User: The target is a TPR repeat protein from Cytophagales.

Target sequence: MNSSRLNQLLKFLQEDPNDPFTIYALATEYKTHDASKSRMYFEKLLKDHPDYLPTYYHVAQLYMALGLKQQAEESFLKGIDLAKTQNNSLALRELQNAYNEFLFDDE

Starting nanobody, numbered sequentially along the chain: EVQLVESGGGLVQAGGSLRLSCAASGFTSPVNLMDWYRQAPGKQRVVVASILSNGSTTYSNSVKGRFTISRDNAKNTVYLQMNSLKPEDTAVYYCAAFQQDPFGDLDEYWGQGTQVTVSS

In silico complex, binder last:
Amino acid sequence: MNSSRLNQLLKFLQEDPNDPFTIYALATEYKTHDASKSRMYFEKLLKDHPDYLPTYYHVAQLYMALGLKQQAEESFLKGIDLAKTQNNSLALRELQNAYNEFLFDDE
Amino acid sequence: EVQLVESGGGLVQAGGSLRLSCAASGFTSPVNLMDWYRQAPGKQRVVVASILSNGSTTYSNSVKGRFTISRDNAKNTVYLQMNSLKPEDTAVYYCAAFQQDPFGDLDEYWGQGTQVTVSS
Repeated sequence: MNSSRLNQLLKFLQEDPNDPFTIYALATEYKTHDASKSRMYFEKLLKDHPDYLPTYYHVAQLYMALGLKQQAEESFLKGIDLAKTQNNSLALRELQNAYNEFLFDDE
Repeated sequence: EVQLVESGGGLVQAGGSLRLSCAASGFTSPVNLMDWYRQAPGKQRVVVASILSNGSTTYSNSVKGRFTISRDNAKNTVYLQMNSLKPEDTAVYYCAAFQQDPFGDLDEYWGQGTQVTVSS
């Protein structure tokens, strides 16, 4: 975790608490060092910015790592639907690949 | 190909000023977040100033009031105006860019760095 970048992102969040890029960047900074804070920020994105496509790939992976299979599946499916709606074929392919891996994770 | 090229470093006496530039090429849209980092000998690399694509800025406490970050979105260039320089500002200064890609990763790009030396 880059502590100085984290501090700068927190200052940006103070000035604009609803900027989806800042929230996303904080979620990714915490991902390996504070899963609870990472989850909090990804879930803020799901609530406040449901059309922010980058959230879904990462939050699904986070839920998988936490053993929350139902929430992971819901996140993959919502991300796939959103990628189709936004005509984002690259994100759709990546989400579909990750979802297929999720479905076959014990094989 | 994405490239970040820093310029403007050099030797300056304490109390002096320098202006660093970072030209970013190869991006198809304005870069989400651009930072200036610095790394003093034997220290870890730390951010000193940051600017978002919407123009919002933040600074570390050690440089606030002395350094000003700005950007020209048309040229995809970020600047660091450094005033009232101190010997403790001596470091290699790095430009960094952080761009969200469409499938959710945060891509990071770094320049090669430019040396700033402040003599007492």

Every structure here is modeled, so each effect on binding is a prediction rather than a measurement.

What happens in the first trial, with binder replacements L52P, Y59G and D101I?

Model: In CDR2, L52 rests against target F12 and F21, and Y59 has a backbone hydrogen bond to target K11. D101 in CDR3 has no consistent partner. The variant ranks lower, so the start remains the running best. No reliable bound structure emerges. Proline may disturb the aromatic contacts, but its effect cannot be separated from the others.

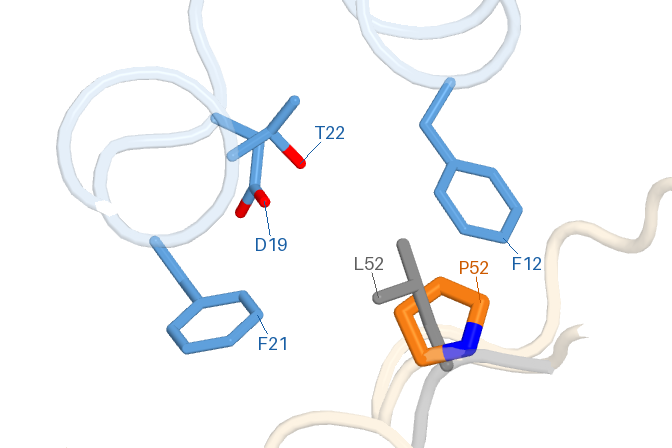
L52P is shown with the old side chain gray, the new one orange, and target F12, D19, F21 and T22 blue. Only one of the repeated predictions is pictured each time, with dashes for its possible hydrogen bonds; only those that persist from model to model count as bonds in the text.

User: What about I51V, T58D and D105Y?

Model: Binder T58 hydrogen-bonds to target Q8 and lies against K11 and F12. I51 only grazes target F12, as D105 does target Y24 and H58. Predicted affinity is lower, and all three are dropped. The variant cannot be placed with confidence, so a cost from putting charge beside target F12 is only a possibility.

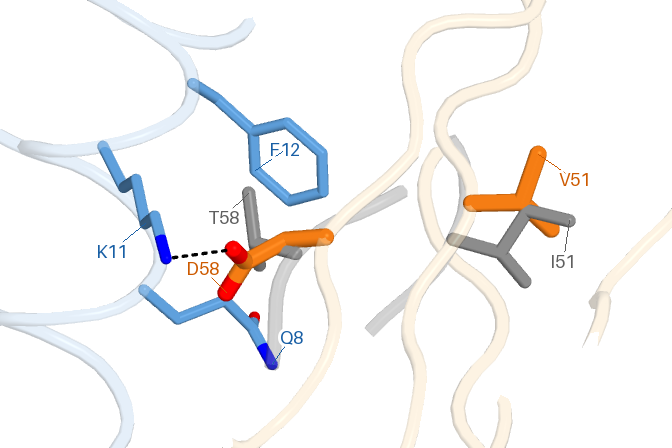
T58D and I51V appear with target Q8, K11 and F12.

User: And N32G alone?

Model: N32, in CDR1, leans on target F21. The replacement gives a predicted loss, so asparagine stays. The new contacts are uncertain, but glycine may leave that ring less covered or loosen the loop.

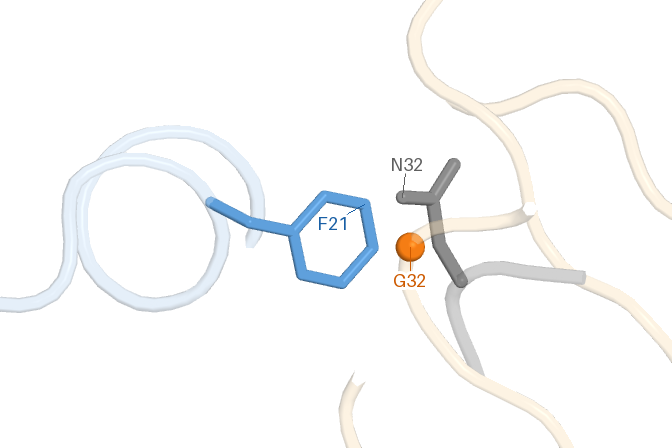
N32G is shown beside target F21.

User: How does D105G fare?

Model: This CDR3 aspartate only brushes target Y24 and H58. The design ranks higher and becomes the running best. G105 makes a backbone hydrogen bond to target Y24, replacing one from binder G104. Binder P102 gains contact with target P54 and a backbone bond to H58, while the bond to target Q8 passes from binder T58 to S50. Removing the side chain probably lets the loop settle closer.

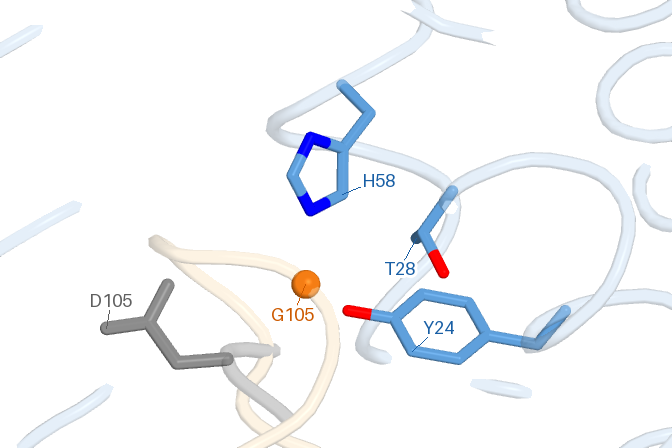
D105G is drawn with target Y24, T28 and H58.

User: On that design, what do L33K, D35K and S50G do?

Model: In CDR1, L33 sits against target F12 and F21, and D35 skims target Q8. S50 in CDR2 hydrogen-bonds to that glutamine and touches target F12. The predicted loss is large, and none is kept. There is no dependable pose, though adding lysines near an aromatic patch and target R5 while removing the serine hydroxyl could be costly.

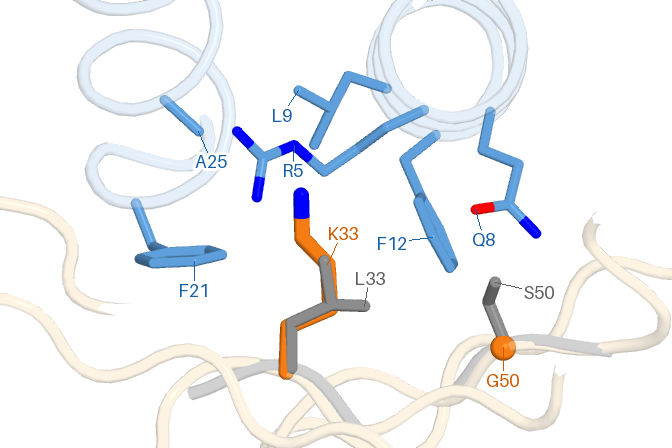
L33K and S50G are laid onto the earlier design's pose, near target R5, Q8, F12 and F21.

User: What about F98E with L106D in CDR3?

Model: F98 lies along target R5, and L106 meets target F21 and A25. This variant ranks far lower and is discarded. Its placement is unresolved, but trading two hydrophobic side chains for carboxylates, which are costly to bury, plausibly undermines the packing.

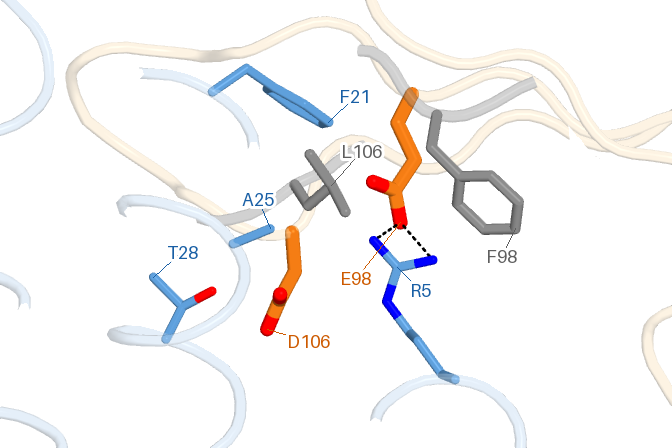
L106D and F98E appear with target R5, F21, A25 and T28.

User: What does N54S do?

Model: N54, in CDR2, makes only glancing contact with target D16 and D19. Predicted affinity is about the same, and the running best keeps N54. Serine finds no lasting partner, suggesting that this position contributes little here.

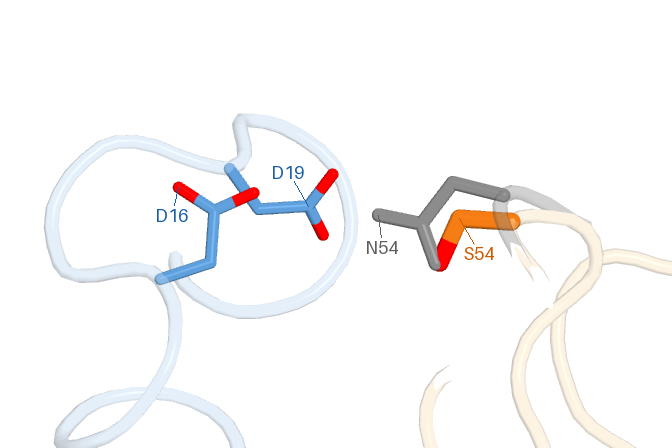
N54S is shown near target D16 and D19.

User: And G105V?

Model: Binder G105 has its backbone bond to target Y24. With valine the design ranks lower, so glycine stays. No trustworthy pose is available, but glycine now outranks both aspartate and valine, which suggests a need for little bulk or an unusual backbone bend.

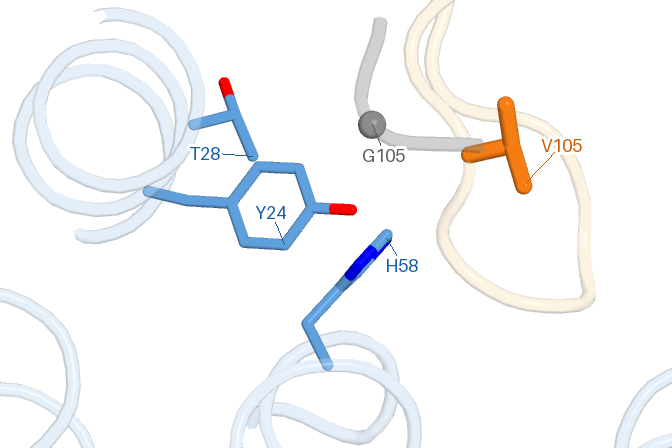
G105V is drawn with target Y24, T28 and H58.

User: How about L33W?

Model: Binder L33 contacts target F12 and F21. The ranking is essentially unchanged, and leucine is retained. Tryptophan reaches target R5, Q8 and L9 and keeps F21, while binder N54 gains hydrogen bonds to target D16 and D19. However, binder Q100 leaves target F21 and binder F103 leaves target A91, so the changes may cancel.

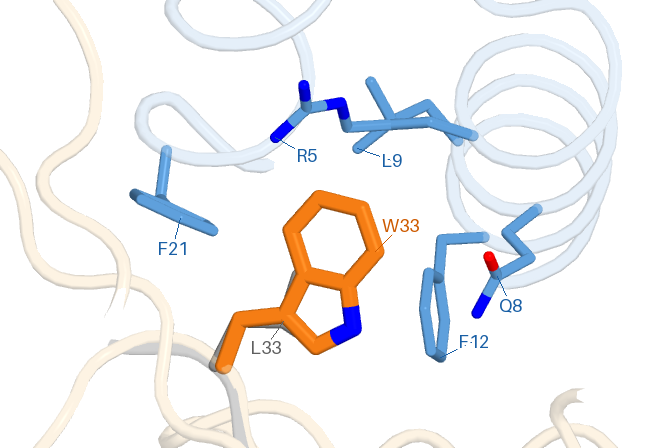
L33W appears among target R5, Q8, L9, F12 and F21.

User: What comes of T57A with T58N?

Model: In CDR2, T57 just brushes target F12 and E15, while T58 rests on target K11 and F12. The pair brings a predicted gain and joins the running best. A57 remains peripheral. N58 keeps the threonine's contacts and adds a hydrogen bond to target E15 and a backbone bond to Q8. Its amide seems suited to this polar edge, though neither replacement is tested alone.

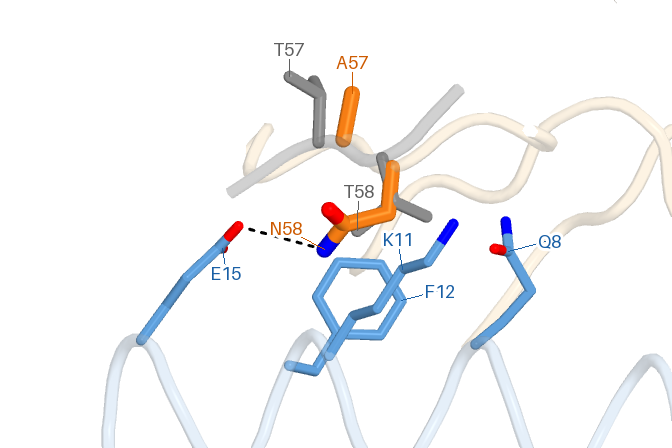
T58N and T57A are shown with target Q8, K11, F12 and E15.

User: What about L33M, P102V and F103K?

Model: In the running best, L33 now touches only target F21, P102 has no stable contact, and F103 lies against target L90 and E94. Predicted affinity is higher, and all three carry forward. M33 spans target L9 and F21. V102 meets target Y57 and A91, with a backbone bond to H58. K103 lies along target Y57 and forms a salt bridge with E94. Added packing and charge pairing may both help, in unknown shares.

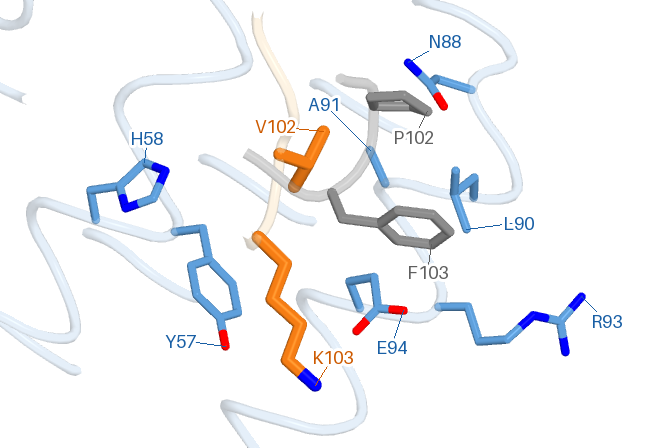
F103K and P102V appear with target Y57, H58, L90, A91 and E94.

User: And M33Q with V102T?

Model: M33 covers target L9 and F21, and V102 engages target Y57, A91 and H58. The pair ranks lower and is set aside. Q33 retains only target F21, T102 shifts to target L90, and binder D101 loses a backbone bond to target Y24. These more polar side chains may suit nonpolar surfaces less well, despite a new salt bridge from binder D35 to target R5.

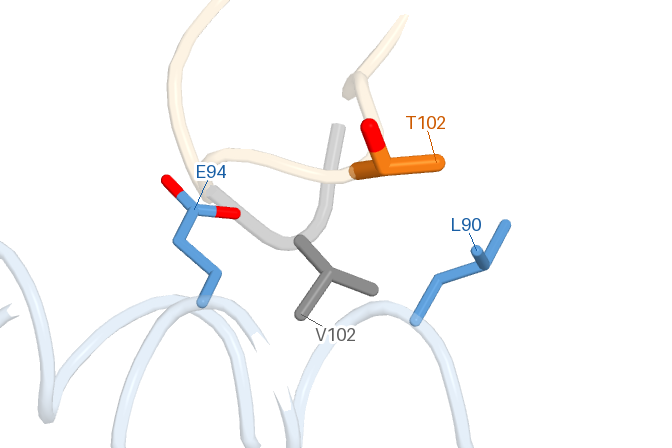
V102T is shown near target L90 and E94, with the old binder laid onto the new pose.

User: How does Q100A do?

Model: Q100, in CDR3, touches target Y24 and hydrogen-bonds to Y52. Alanine ranks higher and enters the running best. It gives up that bond but nestles against target Y24 and P54. Binder G105 gains a backbone bond to target H58, binder L106 reaches target T28, and binder V102 trades target Y57 for L53. A smaller residue apparently lets the whole loop fit better.

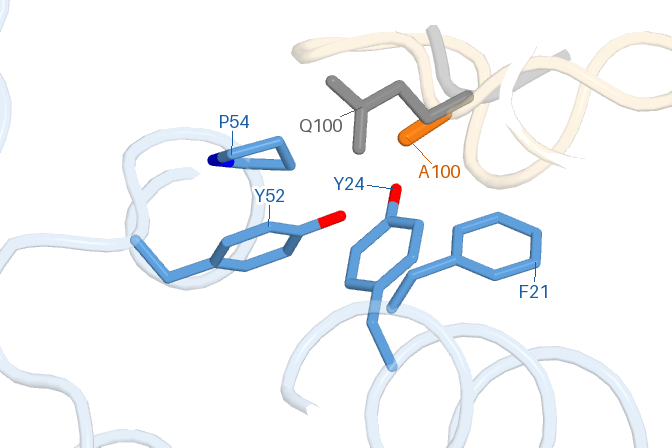
Q100A is drawn with target F21, Y24, Y52 and P54.

User: What about E108T?

Model: E108, in CDR3, forms a salt bridge with target R5. The result is a predicted loss, so glutamate stays. Threonine still hydrogen-bonds to the arginine, but a neutral hydroxyl probably cannot replace the charge attraction.

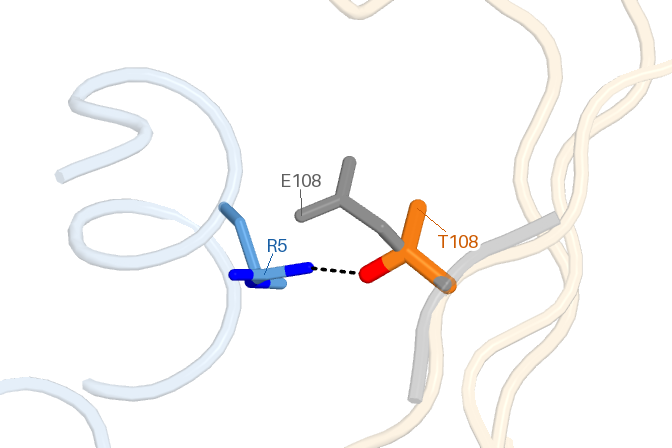
E108T is shown beside target R5.

User: What happens with M33Q, D101H and L106S?

Model: M33 contacts target L9 and F21, D101 has its backbone bond to target Y24, and L106 sits among target R5, F21, A25 and T28. Predicted affinity is far lower, and the running best stands. Q33 keeps target F21 and hydrogen-bonds to R5, H101 makes a backbone bond to target H58, and S106 has no persistent contact. Losing the leucine's packing is a likely contributor, although the trial does not isolate it.

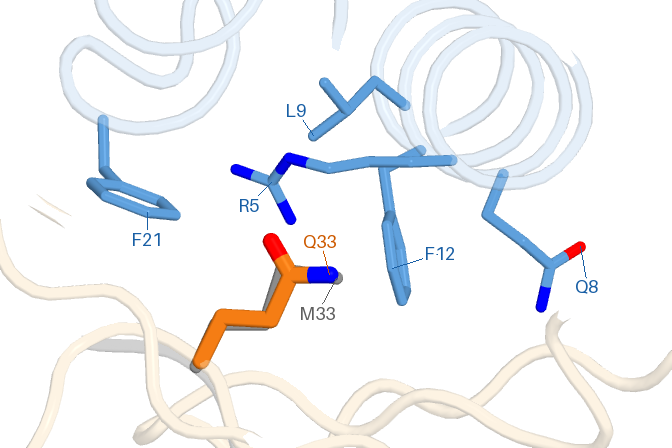
M33Q appears with target R5, Q8, L9, F12 and F21.

User: And N32Y with A57F?

Model: N32 rests on target F21, and A57 grazes target F12 and E15. The variant ranks far lower and is not kept. Y32 holds target F21 and adds a hydrogen bond to D19, while F57 stays marginal. Binder L52 loses target F21, and framework Y37 loses target N2 and S4. The larger rings may shift the binder, but the local contacts do not explain so large a drop.

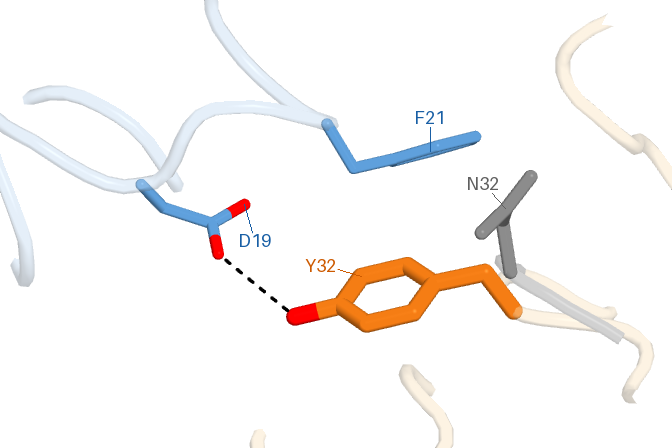
N32Y is shown with target D19 and F21.

User: Which design is best overall?

Model: The one carrying L33M, T57A, T58N, Q100A, P102V, F103K and D105G. It ranks far higher than the start, and its interface is predicted with confidence.

Its sequence is: EVQLVESGGGLVQAGGSLRLSCAASGFTSPVNMMDWYRQAPGKQRVVVASILSNGSANYSNSVKGRFTISRDNAKNTVYLQMNSLKPEDTAVYYCAAFQADVKGGLDEYWGQGTQVTVSS

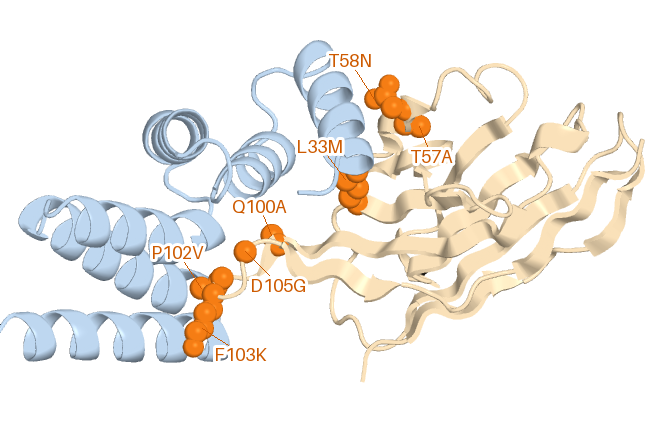
The whole complex shows the target pale blue, the binder pale orange, and side chains that differ from the start as orange spheres.

User: What does this target want from a binder?

Model: The predictions favor covering target L9, F12 and F21 with nonpolar side chains, here binder M33, L52 and L106, with N32 alongside. Around that patch they favor polar partners: binder S50 and N58 for target Q8 and E15, and an acidic E108 for target R5, which binder F98 also touches. Framework Y37 and V47 meet the target's N-terminal end.

In CDR3, small residues at 100 and 105 are favored, probably because they help the backbone bond to target Y24 and H58. Binder V102 supplies nonpolar contact with target L53, A91 and L95, and K103 puts a long, basic side chain by target Y57 and E94, though these two arrive together with M33.

Single replacements argue against glycine at binder position 32, aspartate or valine at 105, and removing the charge at 108. Combined trials argue, with less certainty about each position, against polar or charged residues at 33, 102 and 106, acids at 58 and 98, proline at 52, and paired aromatic rings at 32 and 57.